Reading the interface between a minibinder and a folate pathway enzyme

The target is 2-amino-4-hydroxy-6-hydroxymethyldihydropteridine diphosphokinase from Chloroflexota, an enzyme of folate synthesis. The binder is a 74-residue protein with three helices.

Target sequence: MLNKVYLSLGSNINDGIKVLTDAYYELSKLSKSPEISSFYLTKPVGFVEQPQFTNAVCRLYVDFDPFNLLARLMELQNKLGINNSFPNGPRTLDLDLICYGDIVMNTPLLKLPHPRMENRLFVLMPLMELDPVWVHPLSKKTITHLFDAAFNNQDLSEVRKVFVEK

Starting binder sequence: MIKKYKFDEKLIKEALKKMLEFIKKYYDSDTFSDGDFFSFLKKQFPGFSSEKIVALFDILAERVEKEEKKKKKK

The site includes a target helix running from Phe67 to Asn78, a strand bearing Asp94 and Leu95, and a stretch from Met105 to Arg116. All structures and effects on binding described here come from calculation, not experiment. Replacements are always in the binder, and each mutant is made from, and compared with, the best design so far.

Problem. What happens when the starting binder receives V54A and E68F, both in its third helix?

Solution. Predicted affinity falls. Binder Val54 originally rests against target Glu75, while binder Glu68 only grazes target Pro108. Alanine may give up useful contact, but the mutant cannot be placed reliably, so the cause is uncertain. The starting design stays.

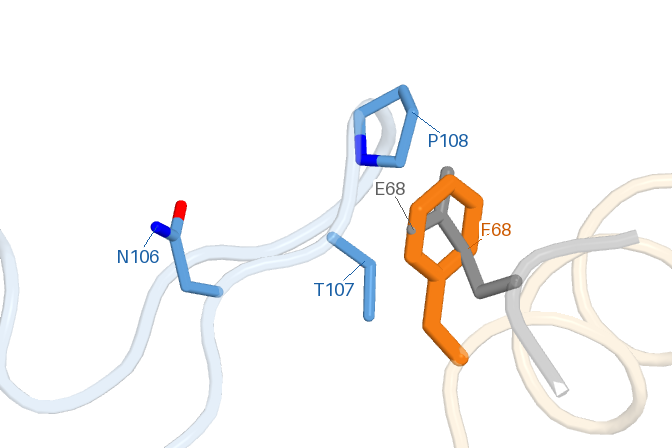
E68F near target Asn106, Thr107 and Pro108, with the old side chain gray, the new one orange and target residues blue. Only one of the repeated predictions is pictured each time, with dashes for its possible hydrogen bonds; only those that persist from model to model count as bonds in the text.

Problem. How does the binder respond to G35S in the second helix and D58E in the third?

Solution. Predicted binding is greatly improved, and both replacements are kept. Where glycine has only faint contacts, the backbone of binder Ser35 hydrogen bonds to target Gln77 and Leu95. The longer Glu58 reaches target Ala71, which aspartate only brushes. Binder Ser33 also trades its hydrogen bonds with target Gln77 and Arg91 for ones with Leu95 and Asp96. A better-seated second helix may explain the gain, though neither replacement is tested alone.

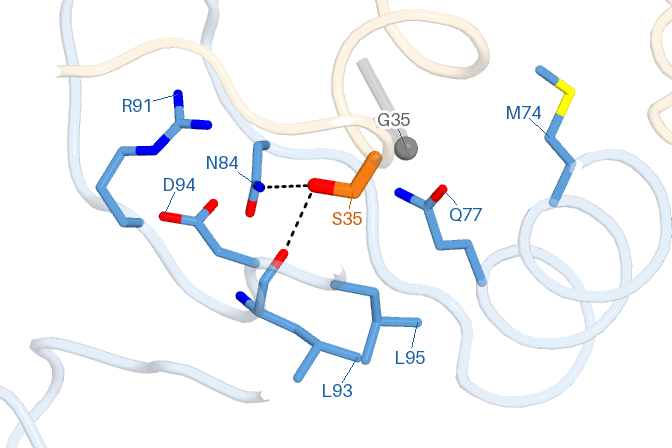
G35S with target Met74, Gln77, Asp94 and Leu95.

Problem. What follows from D28W, S35H, D36F and F38I, in the second helix and the loop before it?

Solution. The predicted effect is strongly negative, and the mutant is dropped. No dependable complex emerges. The replacements remove binder Asp36's salt bridge with target Arg91, shrink binder Phe38 where it covers target Met74, Gln77 and Asn78, and put a ring at the closely fitted position 35. Any of these could hurt.

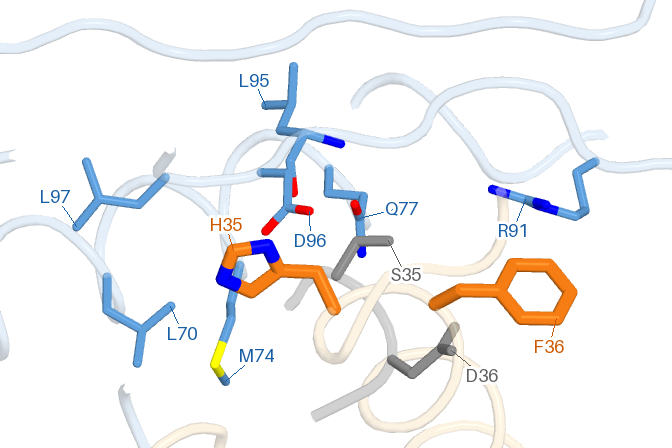
S35H and D36F near target Gln77, Arg91, Leu95 and Asp96.

Problem. What do S29P in that loop and E51K in the third helix do?

Solution. Predicted affinity is much lower, so neither is kept. Binder Ser29 hardly meets target Arg116, and binder Glu51 has no lasting partner on the target. With no trustworthy placement for the mutant, the contacts leave this loss unexplained.

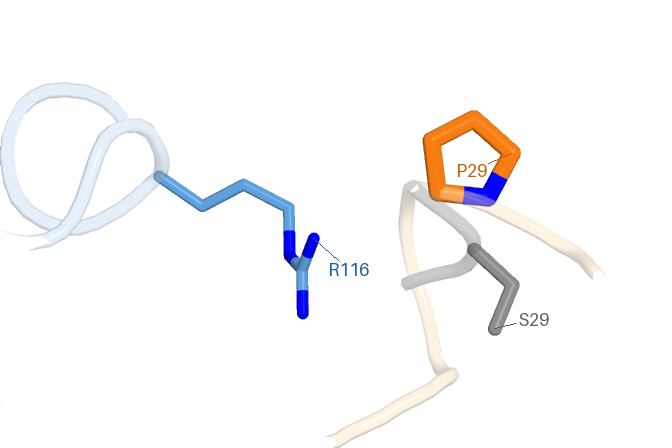
S29P beside target Arg116.

Problem. How do two leucines, D34L in the second helix and A61L in the third, affect binding?

Solution. Predicted affinity rises, and this becomes the best design so far. Binder Asp34 hydrogen bonds to the target's Leu97 backbone but sits near the like charge of Asp96. Leucine instead nestles against target Leu70, Leu73 and Met74. Binder Ala61 touches target Phe67, whereas Leu61 spans Leu70, Ala71 and Leu109. The binder shifts, and its Ser35 side chain gains hydrogen bonds to target Gln77 and Asp94. Burying more nonpolar surface and relieving repulsion plausibly work together.

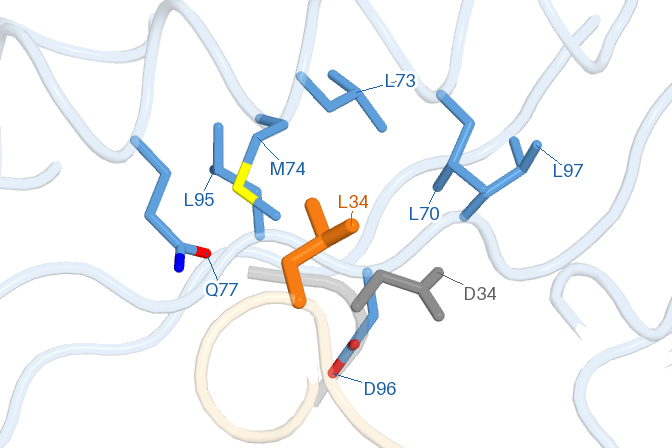
D34L with target Leu70, Leu73, Met74 and Asp96.

Problem. What comes of F37Y in the second helix and V54F in the third?

Solution. The pair is computed to be highly unfavorable and is set aside. Binder Tyr37 hydrogen bonds to the backbone of target Leu109, which phenylalanine only leans against. Binder Phe54 meets the same target residues as valine: Met74, Glu75 and Asn78. Meanwhile, binder Ser35 loses its bond to target Gln77. The extra bulk at 54 may disturb the fit without finding new partners.

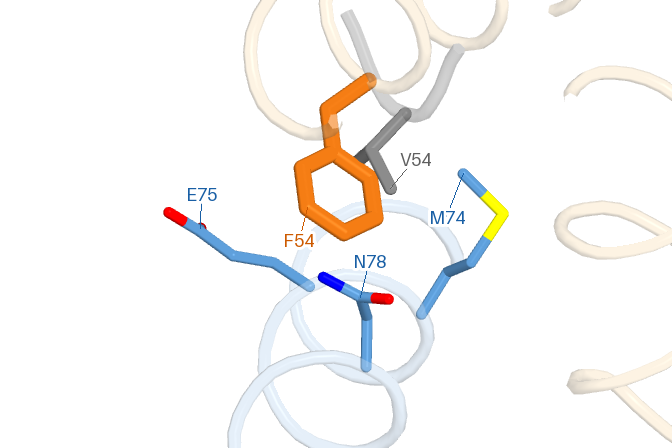
V54F against target Met74, Glu75 and Asn78.

Problem. What is the effect of L34I and F37I, both in the second helix?

Solution. Predicted binding is sharply reduced, and the mutant is discarded. Binder Ile34 keeps target Leu70 and Leu73 but loses Met74. Binder position 37 leaves target Leu109 for Met74, and the whole binder moves. Isoleucine branches next to the backbone, so it may fit these positions poorly despite being hydrophobic.

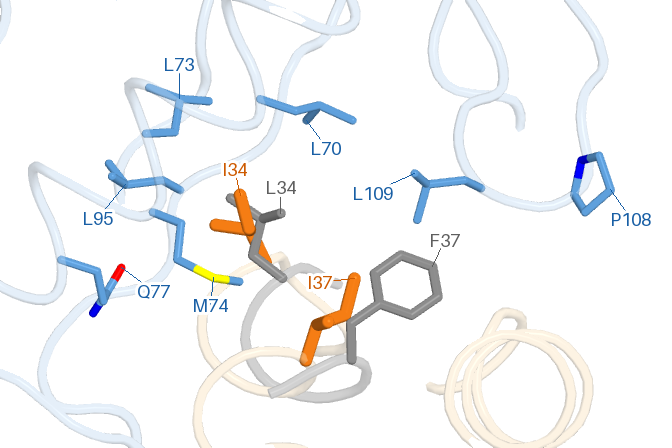
L34I and F37I with target Leu70, Leu73, Met74 and Leu109.

Problem. How does a mutant with M19S, D30E, S50Y and V54Y fare?

Solution. Predicted affinity falls steeply, and nothing is carried forward. In the best design so far, first-helix Met19 touches target Leu109, and loop residue Asp30 contacts target Lys111 and Pro115. Serine offers less nonpolar surface, while two tyrosines might crowd the target helix near Asn78. These are conjectures, since the mutant's position is unresolved.

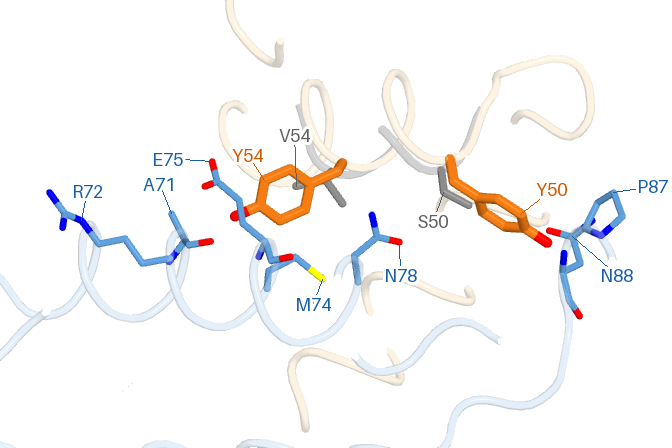
V54Y and S50Y, overlaid on the earlier design's pose, near target Met74, Glu75 and Asn78.

Problem. What results from combining S29L, S35T, E58A and L61K?

Solution. The predicted effect is large and negative, so the set is rejected. No reliable arrangement is found. Lysine at 61 would bring a charge to target Leu70, Ala71 and Leu109, and threonine's extra methyl could disturb binder Ser35's bonds to target Gln77 and Asp94. Alanine at 58 also shortens the reach toward target Ala71. Their separate costs are unknown.

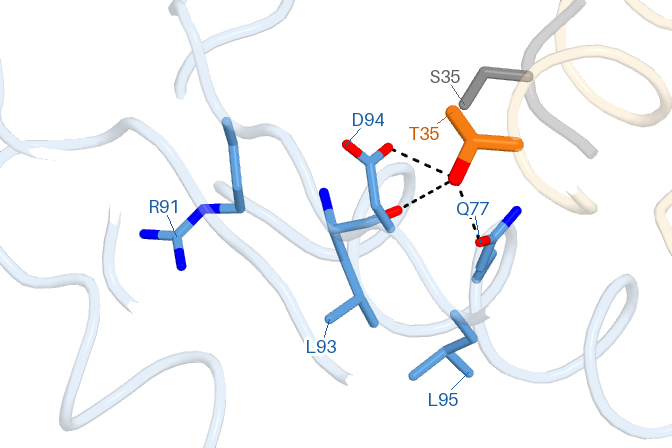
S35T near target Gln77, Asp94 and Leu95.

Problem. What do the adjacent loop replacements D30Q and T31Y bring?

Solution. Predicted binding is essentially unchanged, and the best design so far stands. Binder Gln30 gives up aspartate's backbone hydrogen bond to target Lys111 and its contact with Pro115. Binder Tyr31 retains threonine's contacts with target His114 and Pro115 and adds Arg116. The loss and gain may cancel, or both may matter little.

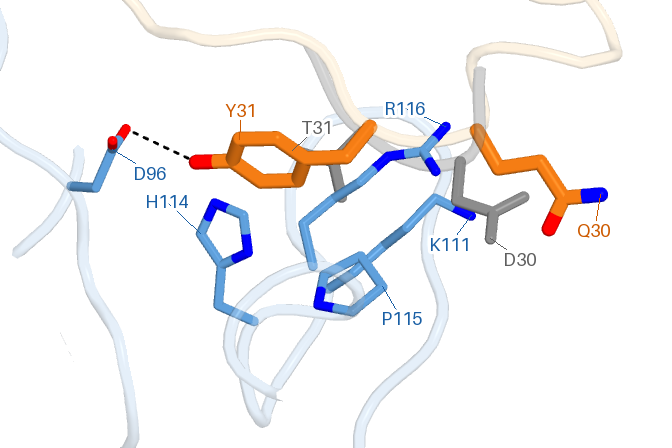
T31Y and D30Q with target Lys111, His114, Pro115 and Arg116.

Problem. How does binding respond to K3Y, M19L, L34I and E65F?

Solution. Predicted affinity is far lower, and these replacements are not retained. Binder position 3 stays off the target, and Leu19 touches target Leu109 as methionine does. Binder Ile34 keeps leucine's partners and adds target Gln77. Binder Phe65 stays against target Phe67 while shedding the repulsion from target Asp65. Binder Ile23 loses target Pro108, but the contacts hardly explain so large a drop. Both mutants with Ile34 do badly, which casts suspicion on it without isolating it.

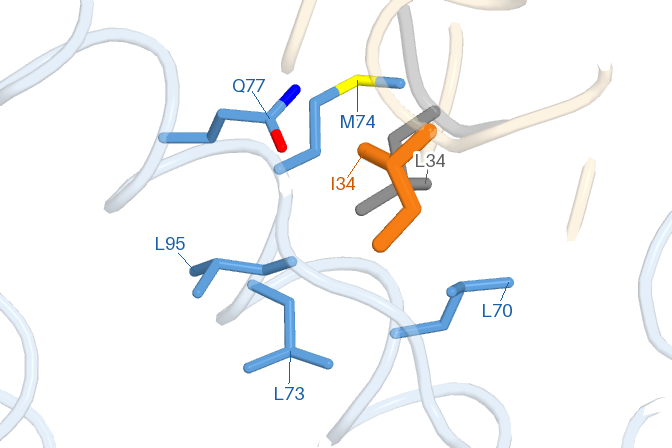
L34I with target Leu70, Leu73, Met74 and Gln77.

Problem. What happens with L34Y in the second helix and S50L in the third?

Solution. The combination is computed to be very unfavorable and is left behind. Binder Ser50 only skims target Asn78, whereas binder Leu34 sits among target Leu70, Leu73 and Met74. Tyrosine may be too large and polar for that spot, though the model offers no credible complex to check.

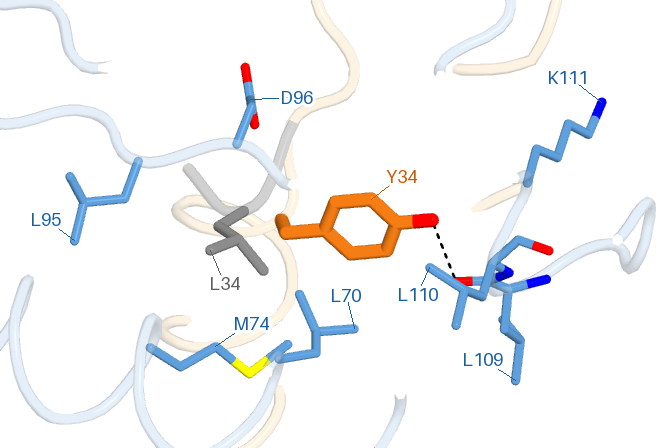
L34Y near target Leu70, Met74, Leu95 and Leu109.

Problem. What is the result of E58D and E65Y in the third helix?

Solution. Predicted binding is much reduced, so both glutamates stay. Binder Asp58 keeps target Ala71 but withdraws from Glu75, losing both a contact and a repulsion. Binder Tyr65 lies against target Phe67 as glutamate does, without the like charge near target Asp65. These modest differences do not account for the outcome.

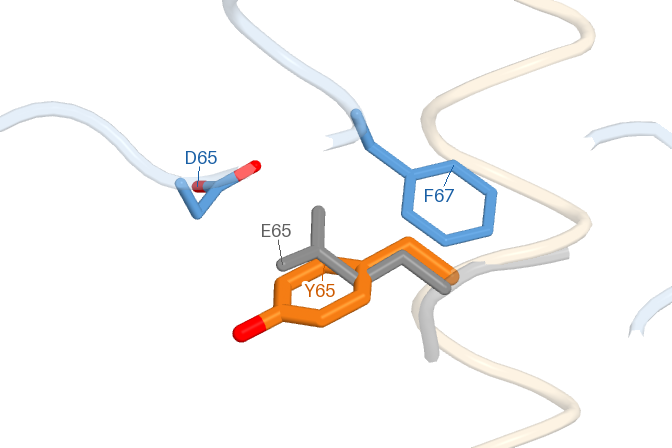
E65Y beside target Asp65 and Phe67.

Problem. How does the loop replacement D30Q fare alongside L61I in the third helix?

Solution. Predicted affinity is lower, and the mutant is passed over. Binder Gln30 loses aspartate's hold on target Lys111 and Pro115. Binder Ile61 keeps target Leu70, Ala71 and Leu109 and adds Phe67. Since D30Q is tolerated alongside T31Y, isoleucine's shape may be the trouble, or Tyr31 may compensate in that earlier mutant.

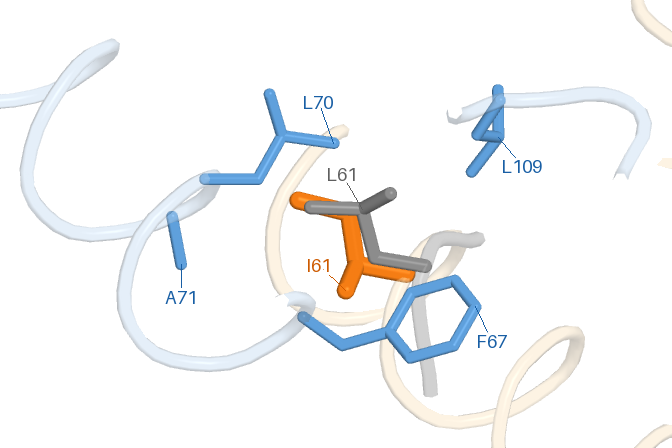
L61I with target Phe67, Leu70, Ala71 and Leu109.

Problem. What do F57Y and E58D, neighbors in the third helix, do together?

Solution. Predicted affinity drops a long way, and neither is adopted. Binder Phe57 lies on target Met74, where a hydroxyl might be buried without a partner. Aspartate at 58 also appears in an earlier poor mutant and could contribute. The mutant's placement is too uncertain to distinguish these possibilities.

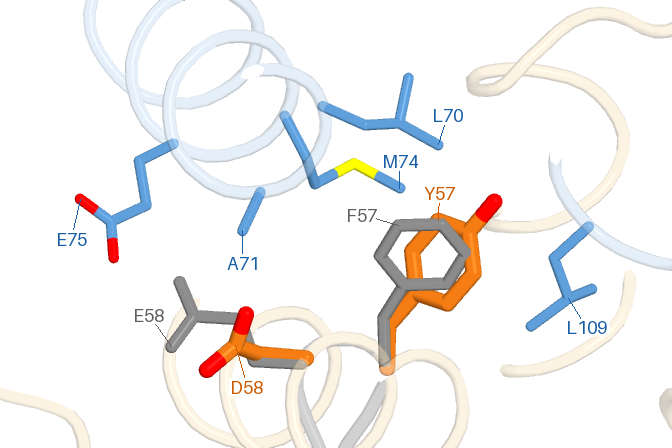
F57Y and E58D, overlaid on the earlier design's pose, near target Ala71, Met74 and Glu75.

Problem. What follows from M19L, S29P, F37Y and V64A, spread over all three helices and a loop?

Solution. The predicted effect is positive, and all four are kept. Binder Tyr37 preserves phenylalanine's contact with target Leu109 and adds a hydrogen bond to its backbone. Binder Leu19 and Ala64 still touch that leucine, although Ala64 loses target Phe67, and Pro29 has no persistent target contact. The binder shifts, bringing its Leu20 onto target Leu109 and its Phe57 onto target Leu70. M19L, S29P and F37Y each appear earlier in poor mutants, so their effects seem to depend on accompanying replacements. The smaller Ala64 may permit the shift, but it is never tested alone.

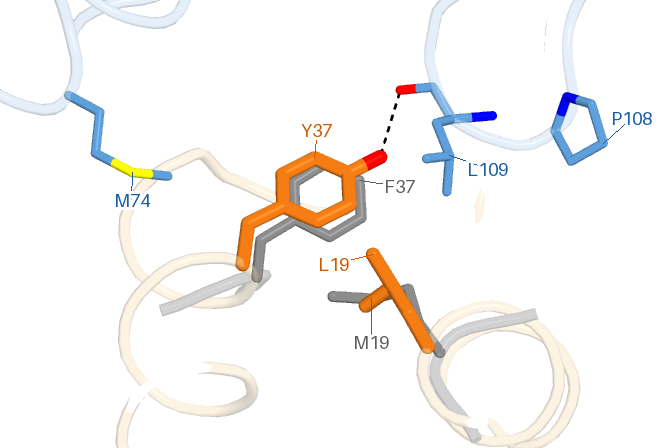
F37Y and M19L with target Met74, Pro108 and Leu109.

This mutant is the best overall, with a confidently modelled interface and much higher predicted affinity than the start. It carries M19L, S29P, D34L, G35S, F37Y, D58E, A61L and V64A.

Final binder sequence: MIKKYKFDEKLIKEALKKLLEFIKKYYDPDTFSLSDYFSFLKKQFPGFSSEKIVALFEILLERAEKEEKKKKKK

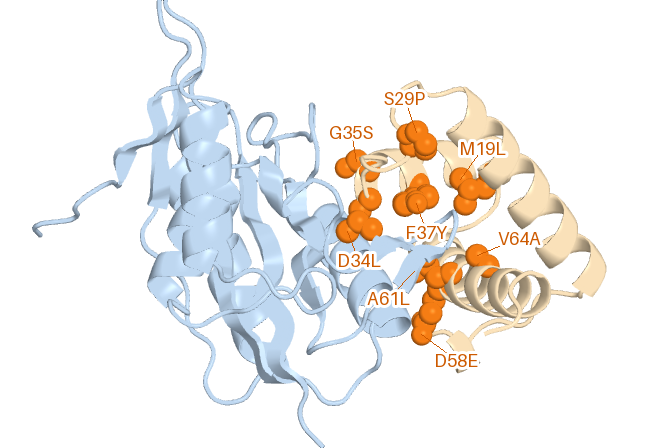
The final complex, with the target pale blue, the binder pale orange and side chains that differ from the start as orange spheres.

The predictions favor a binder that covers two nonpolar areas. On the target helix, Leu70, Leu73 and Met74 are met by leucines at binder positions 34 and 61, phenylalanines at 38 and 57, and a compact valine at 54. Target Leu109 is surrounded by binder leucines 16, 19, 20 and 61, Ala64, and Tyr37, whose hydroxyl bonds to the target backbone.

Around this core, the favored design has a small serine at 35 to hydrogen bond with target Gln77, a glutamate at 58 to reach target Asn68 and Ala71, and aspartates at 28 and 30 to pair with target Arg116 and Lys111.

The predictions argue against aspartate, isoleucine or tyrosine at binder position 34, anything larger than serine at 35, aromatic rings at 54 or 65, aspartate at 58, and lysine or isoleucine at 61. Every mutant combines replacements, so these are tendencies rather than isolated effects.